# Editing a nanobody against a fungal BolA-like protein

The starting design was a 116-residue nanobody (VHH) with no confidently predicted pose on its target, a BolA-like protein from Dikarya. All structures and binding outcomes described here were computed rather than measured.

Target sequence: MFRATGITKLQSSATRFLNAQTTTRRSYTQILSDLERQIHTKLMRSHLQPTSLEVSDISGGCGSMFAINIVSPEFKGLGMVKQHKLVNEVLKEEIKGWHGLQLSTKAE

Starting nanobody: QVQLQESGGGLVQAGGSLRLSCVASGRIDSSTVMVWFRQAPGKERKFVAAIYGEELVYAESVKGRFTISRDNAKNTVHLQMNSLKPEDTAVYYCHSLNMKSFENYWGKGTQVTVSS

A model of the two together, with the target as the first chain:
Amino acid sequence: MFRATGITKLQSSATRFLNAQTTTRRSYTQILSDLERQIHTKLMRSHLQPTSLEVSDISGGCGSMFAINIVSPEFKGLGMVKQHKLVNEVLKEEIKGWHGLQLSTKAE
Amino acid sequence: QVQLQESGGGLVQAGGSLRLSCVASGRIDSSTVMVWFRQAPGKERKFVAAIYGEELVYAESVKGRFTISRDNAKNTVHLQMNSLKPEDTAVYYCHSLNMKSFENYWGKGTQVTVSS
Repeated sequence: MFRATGITKLQSSATRFLNAQTTTRRSYTQILSDLERQIHTKLMRSHLQPTSLEVSDISGGCGSMFAINIVSPEFKGLGMVKQHKLVNEVLKEEIKGWHGLQLSTKAE
Repeated sequence: QVQLQESGGGLVQAGGSLRLSCVASGRIDSSTVMVWFRQAPGKERKFVAAIYGEELVYAESVKGRFTISRDNAKNTVHLQMNSLKPEDTAVYYCHSLNMKSFENYWGKGTQVTVSS
């Protein structure tokens, strides 16, 4: 299942930081990992039906800038600007509060 | 839509205390993480503390000196800052981060200056 690749990447980062801290409390790194996963889930459930998806916070822990790499069959035949527009429409409300988005789109 | 307003910043001598408040207007639910960040001049904004439900999380540099708390009746989050040091000098920002809707909002910040 290709969801595991994105989840594994996010969980690997959170697991590494968690091992460096007390195990009786959730670390902020774990909270950020859950945030990335929830954005990932929203895109996976969208009409875009991604075949590959990576979501990473690139704001230094603020949850306000993200890098998103997305592969979708719904991008087939569209130029990059239109592909980005489809992603922006899915995340329309979330982007209002973000300081930035690094978006990479690919068909198929 | 959420609007956040910080207050309680000011000038304090080292060893002193300040209590910051962040009042949220709009809907805050159980999926919302309330976070304090700070930004020193010429530096990147850094995590200070967060509250998510009953979970309290602190940066290592402030553990034992800072306490985050929430007053749900007033829709307010506090940061009690004790044993302040000059290196705590920064603009402190309140931030909300909804884990289900992906919405996030920032306050305008409040200046904290700790003199030696």

Residues are numbered sequentially along each chain, not by an antibody scheme. Each step edited the reference, the best design up to that point, and was compared with it.

## 1. H95→W/S101→K

Under the H95→W/S101→K variant, predicted interaction with the target was disfavoured. The edits put a bulkier ring and a positive charge into CDR3. Neither design had a reliable pose, so contacts could not explain the decline.

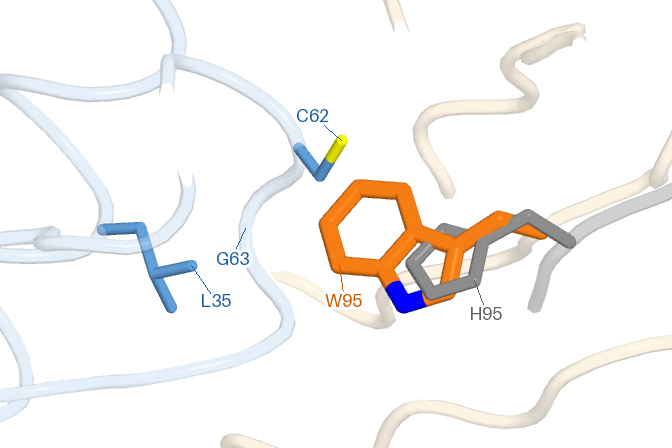
H95→W with target L35, C62 and G63; in the close-ups, old side chains are gray, new ones orange and target residues blue. The close-ups each come from a single predicted structure, whose polar contacts are dashed; the text counts only contacts that most of the models share.

## 2. L56→Y/M99→Y

L56→Y/M99→Y was a predicted loss for binding. Tyrosines replaced flexible hydrophobic side chains in CDR2 and CDR3, but the nanobody's placement remained uncertain, and the starting design stayed the reference.

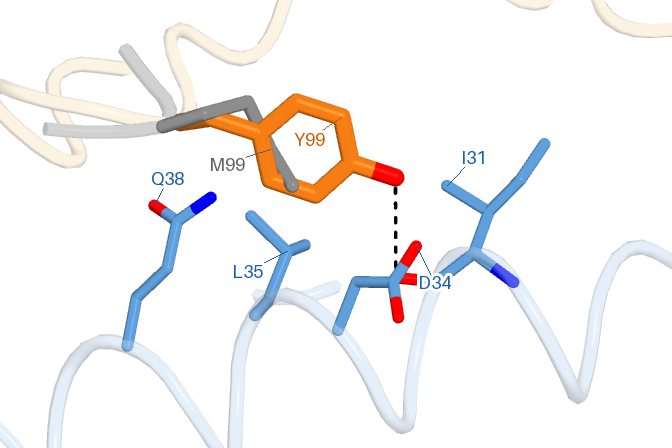
M99→Y with target I31, D34, L35 and Q38.

## 3. Y52→W/K100→L

With Y52→W/K100→L, the target was expected to be held more weakly. Enlarging a CDR2 ring and removing a CDR3 charge added hydrophobic surface without producing a defined interface. Both edits were dropped.

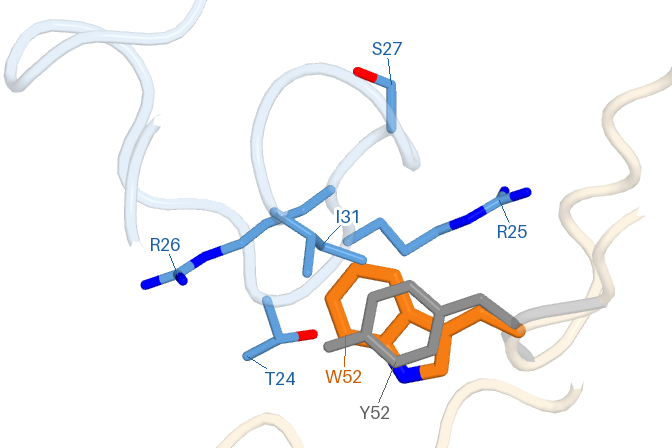
Y52→W with target R25, R26, S27 and I31, the old binder overlaid on the new pose.

## 4. V33→F/L97→Y/F102→L

Modelled interaction was disfavoured under V33→F/L97→Y/F102→L. The variant gained aromatic rings in CDR1 and CDR3 and lost another from CDR3. No dependable pose emerged to suggest a cause, and the reference was unchanged.

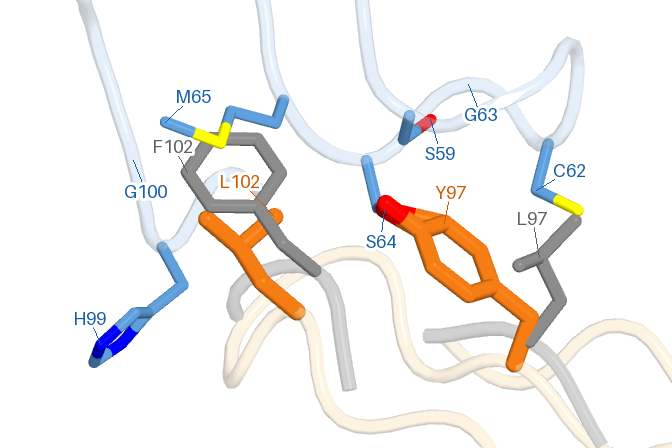
F102→L and L97→Y with target C62, G63, S64 and H99, the old binder overlaid on the new pose.

## 5. S31→N/V33→L/V57→I

S31→N/V33→L/V57→I was a predicted gain for binding, and the nanobody now adopted a confident pose. In CDR1, N31 made no consistent contact, while L33 rested against target I31. In CDR2, I57 lay against target S27, Y28 and I31.

The slightly longer aliphatic side chains may have helped cover the hydrophobic helix surface at target Y28 and I31, although no single edit could be credited. This variant became the reference.

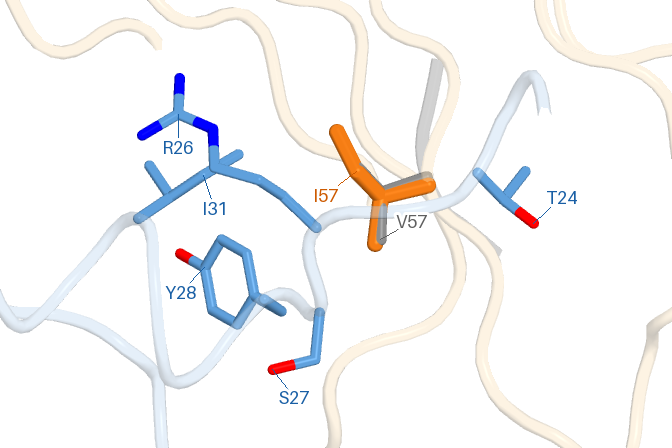
V57→I with target R26, S27, Y28 and I31.

## 6. L56→I/L97→Y

With L56→I/L97→Y, the predicted hold on the target was much weaker. L56 in CDR2 had made no lasting contact, whereas L97 in CDR3 had met target L35. The pose became unreliable, possibly because a large, hydroxyl-bearing ring fitted that leucine contact poorly, though the CDR2 edit may have contributed. Neither was kept.

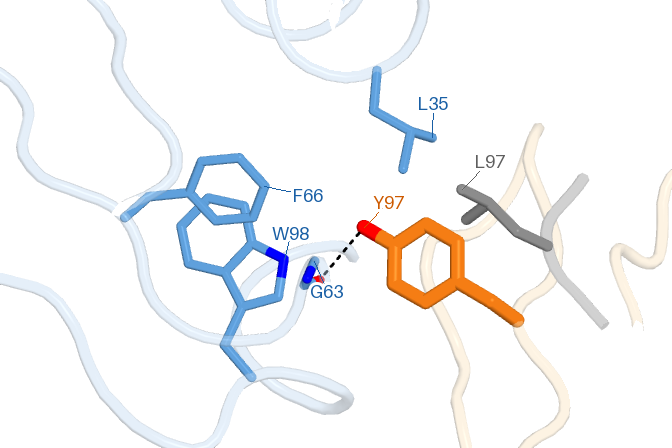
L97→Y with target L35, G63, F66 and W98.

## 7. L97→I/F102→L

Under L97→I/F102→L, computed interaction was essentially unaffected. In CDR3, I97 preserved the contact with target L35. The smaller L102 still reached target Q38, I39 and E94 but, unlike F102, missed L35.

Elsewhere, binder Y52 and E55 gained packing on target R26, and N104 formed a hydrogen bond to the target E94 backbone. Binder F37 left target Y28, I57 left target S27, and the M99 backbone lost its hydrogen bond to target Q38. These shifts may have cancelled out, and the step 5 reference stood.

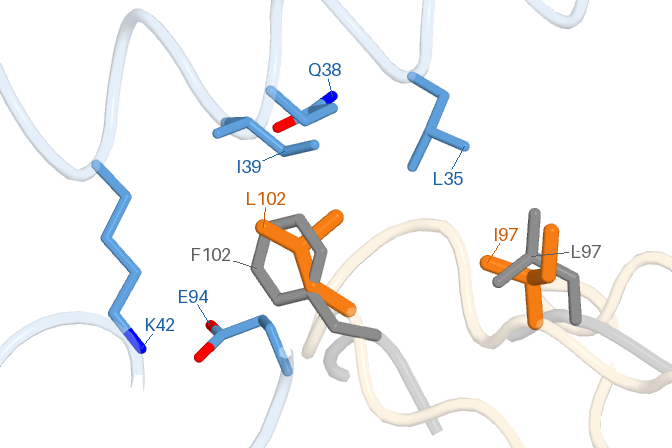
F102→L and L97→I with target L35, Q38, I39 and E94.

## 8. L33→V/N104→V

L33→V/N104→V was a loss for modelled binding. L33 had touched target I31, and N104 in CDR3 had touched target G97. With valines at both positions, the pose was no longer dependable. Shorter reach at 33 or lost polarity at 104 could have been responsible, and both edits were discarded.

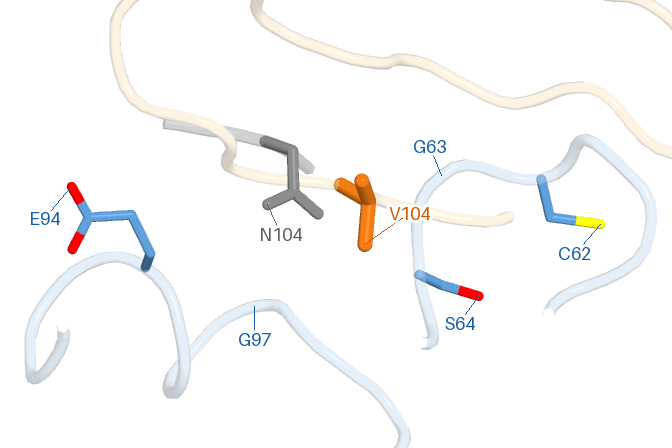
N104→V with target C62, G63, E94 and G97.

## 9. I57→T/Y58→F

With I57→T/Y58→F, the target was predicted to be held more tightly. T57 kept the packing on target S27 and Y28, gave up target I31 and added a hydrogen bond to the Y28 backbone. Neighbouring CDR2 position 58 made no persistent contact as either residue, and framework F37 lost its contact with target Y28.

A smaller side chain at 57 may have fitted the start of the target helix better, but an indirect effect of F58 was also possible. The pair entered the reference.

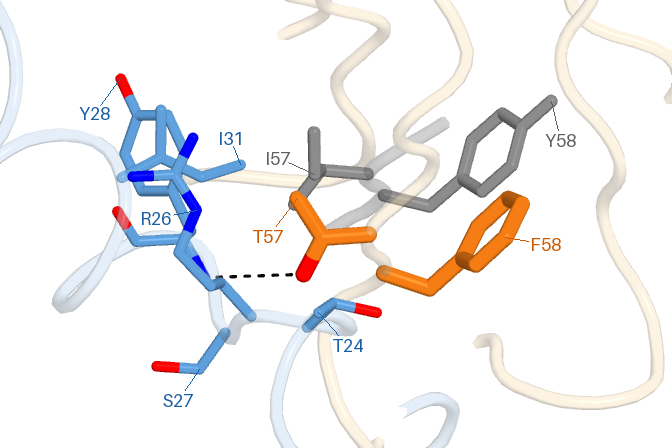
I57→T and Y58→F with target S27, Y28 and I31.

## 10. E55→T/L97→F

Predicted interaction was strongly disfavoured under E55→T/L97→F. E55 in CDR2 had formed a salt bridge with target R26, which neutral threonine could not replace. L97 had only grazed target L32, L35, C62 and G63. Either the missing charge or an awkwardly shaped ring might explain why the pose became uncertain. The reference was retained.

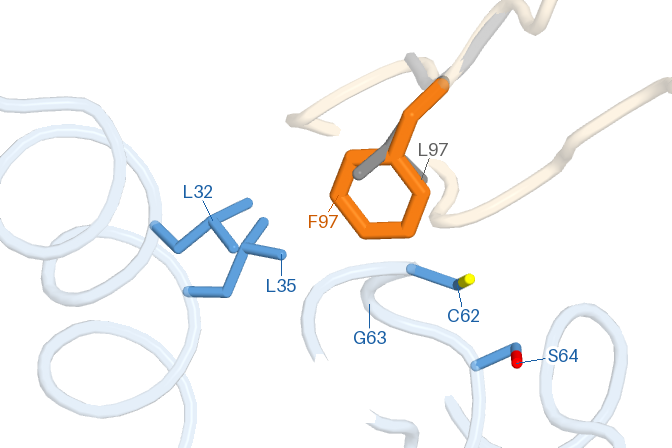
L97→F with target L32, L35, C62 and G63, the variant overlaid on the earlier pose.

## 11. A50→E/N104→H

A50→E/N104→H was a large predicted loss for binding and left no reliable pose. A50 in CDR2 had sat against target Y28, where a longer, charged side chain would probably be hard to bury. Histidine may also have disturbed the hydrogen bond from binder N104 to the target G97 backbone. Neither edit was carried forward.

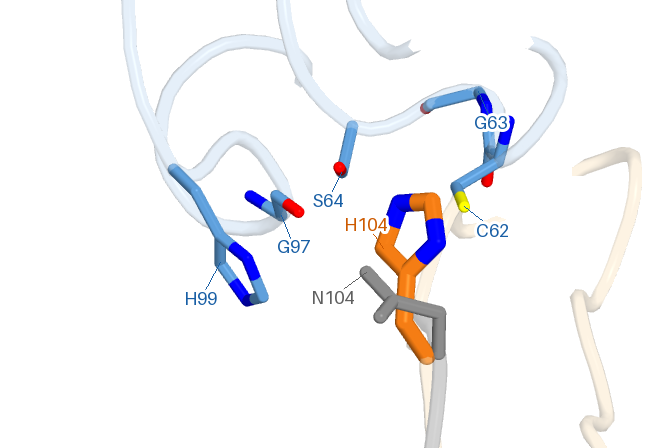
N104→H with target S64, G97 and H99, the variant overlaid on the earlier pose.

## 12. L33→V/T57→V/N104→K

With L33→V/T57→V/N104→K, the expected hold was far weaker, and the placement was uncertain. The edits shortened the side chain touching target I31, removed the hydroxyl beside target Y28, and substituted a long cation for the amide bonded to the target G97 backbone. Their effects could not be separated here, and the reference stood.

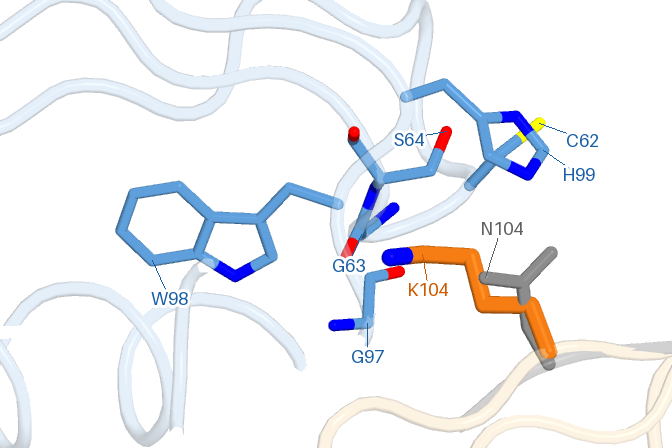
N104→K with target G97, W98 and H99, the variant overlaid on the earlier pose.

## 13. L33→Y/N104→S

Under L33→Y/N104→S, modelled interaction was heavily disfavoured, with no dependable pose. Tyrosine may have been too bulky beside target I31, or serine too short to reach the target G97 backbone. The step 9 design remained the reference.

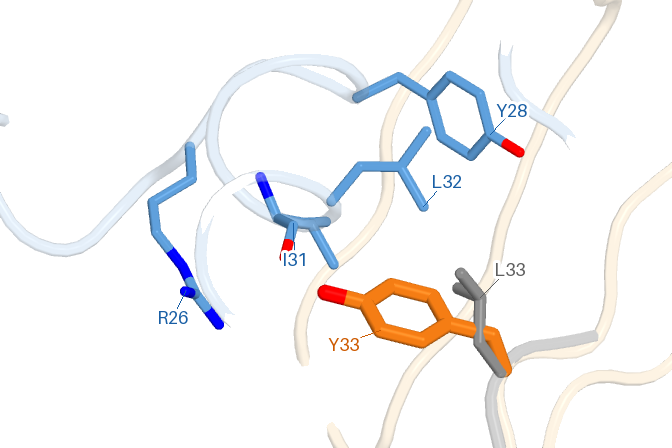
L33→Y with target Y28, I31 and L32, the variant overlaid on the earlier pose.

## 14. T57→V

T57→V was a predicted gain for binding. Valine, the original residue, kept the packing on target S27 and Y28 without threonine's hydrogen bond, while binder L33 lost contact with target I31.

Because the two side chains are similar in shape, this isolated edit suggested that compact, nonpolar packing mattered more here than the hydrogen bond. It also pointed to L33→V or N104→K as the likelier problem in step 12. The variant became the reference.

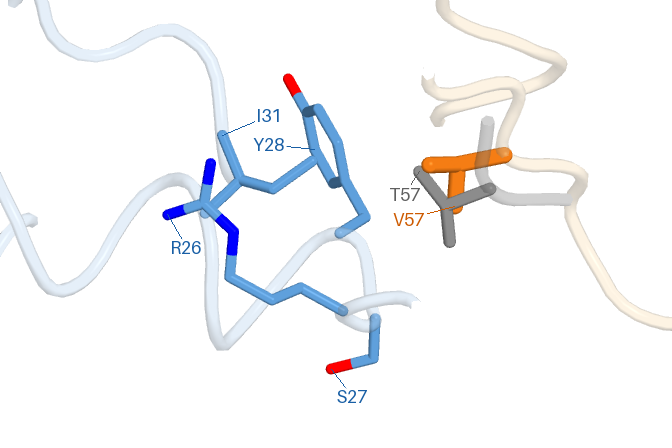
T57→V with target S27, Y28 and I31.

## 15. Y52→N/L56→V/F102→Y

With Y52→N/L56→V/F102→Y, the target was predicted to be held much more weakly. Y52 had covered target I31, L56 had made no stable contact, and F102 had nestled among target L35, I39, F66, E94 and W98. The variant could not be placed reliably. Losing the ring over I31 was one plausible cause, though untested alone, and the reference was kept.

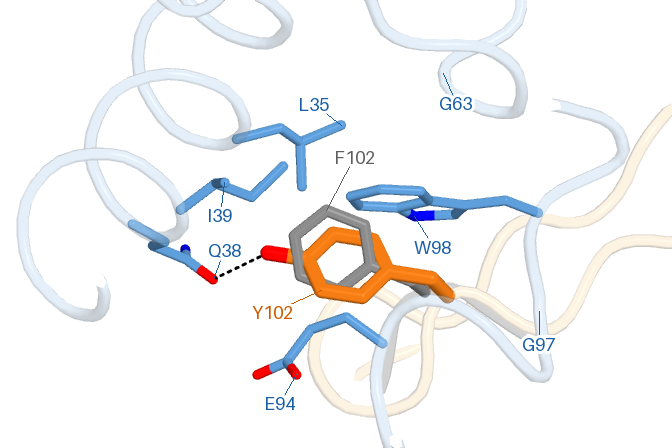
F102→Y with target L35, Q38, I39 and W98.

## 16. F102→Y/N104→D

Under F102→Y/N104→D, predicted interaction was favoured. Y102 retained phenylalanine's contacts, added target G97, and formed hydrogen bonds to target Q38 and the L35 backbone. D104 exchanged asparagine's bond to the target G97 backbone for one to target H99.

Tyrosine appeared to suit a hydrophobic pocket with polar partners at its edge, and aspartate is a natural hydrogen-bond acceptor for histidine. Neither edit was isolated, but the result suggested that the CDR2 edits had driven the loss in step 15. Both edits were adopted.

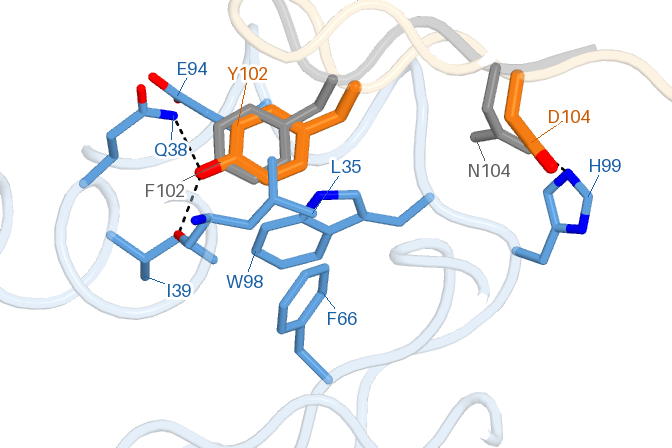
F102→Y and N104→D with target L35, Q38, F66, W98 and H99.

## The final design and what the target favours

The step 16 design was the best overall, with a confident interface and far better predicted binding than the start. It carried S31→N/V33→L/Y58→F/F102→Y/N104→D, with position 57 back at valine.

Final nanobody: QVQLQESGGGLVQAGGSLRLSCVASGRIDSNTLMVWFRQAPGKERKFVAAIYGEELVFAESVKGRFTISRDNAKNTVHLQMNSLKPEDTAVYYCHSLNMKSYEDYWGKGTQVTVSS

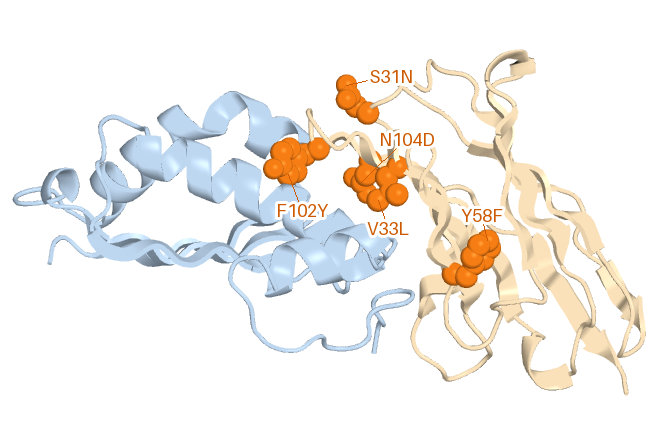
The final complex, with the target pale blue, the binder pale orange and side chains differing from the start as orange spheres.

The predictions favoured hydrophobic cover along the target helix. Binder V35, F47, A50 and V57 surrounded target Y28, with a small residue at 50 and valine preferred over threonine at 57. Aromatic Y52 and flexible M99 covered target I31, and M99 also reached target L35 and bonded through its backbone to Q38. Nearby, the acidic binder E55 paired with target R26.

In CDR3, the predictions favoured a tyrosine at 102, filling the pocket of target L35, I39, F66 and W98 while making hydrogen bonds, together with aspartate at 104 facing target H99. Binder F37, H95 and W106 enclosed the target loop residue C62.

Changes to avoid, judged only from combined edits, were aromatic residues at binder position 97, replacing L33 with valine or tyrosine, a charge at 50, and loss of the Y52 ring or E55 acid. Variants with valine, histidine, lysine or serine at 104 were likewise predicted to bind less well.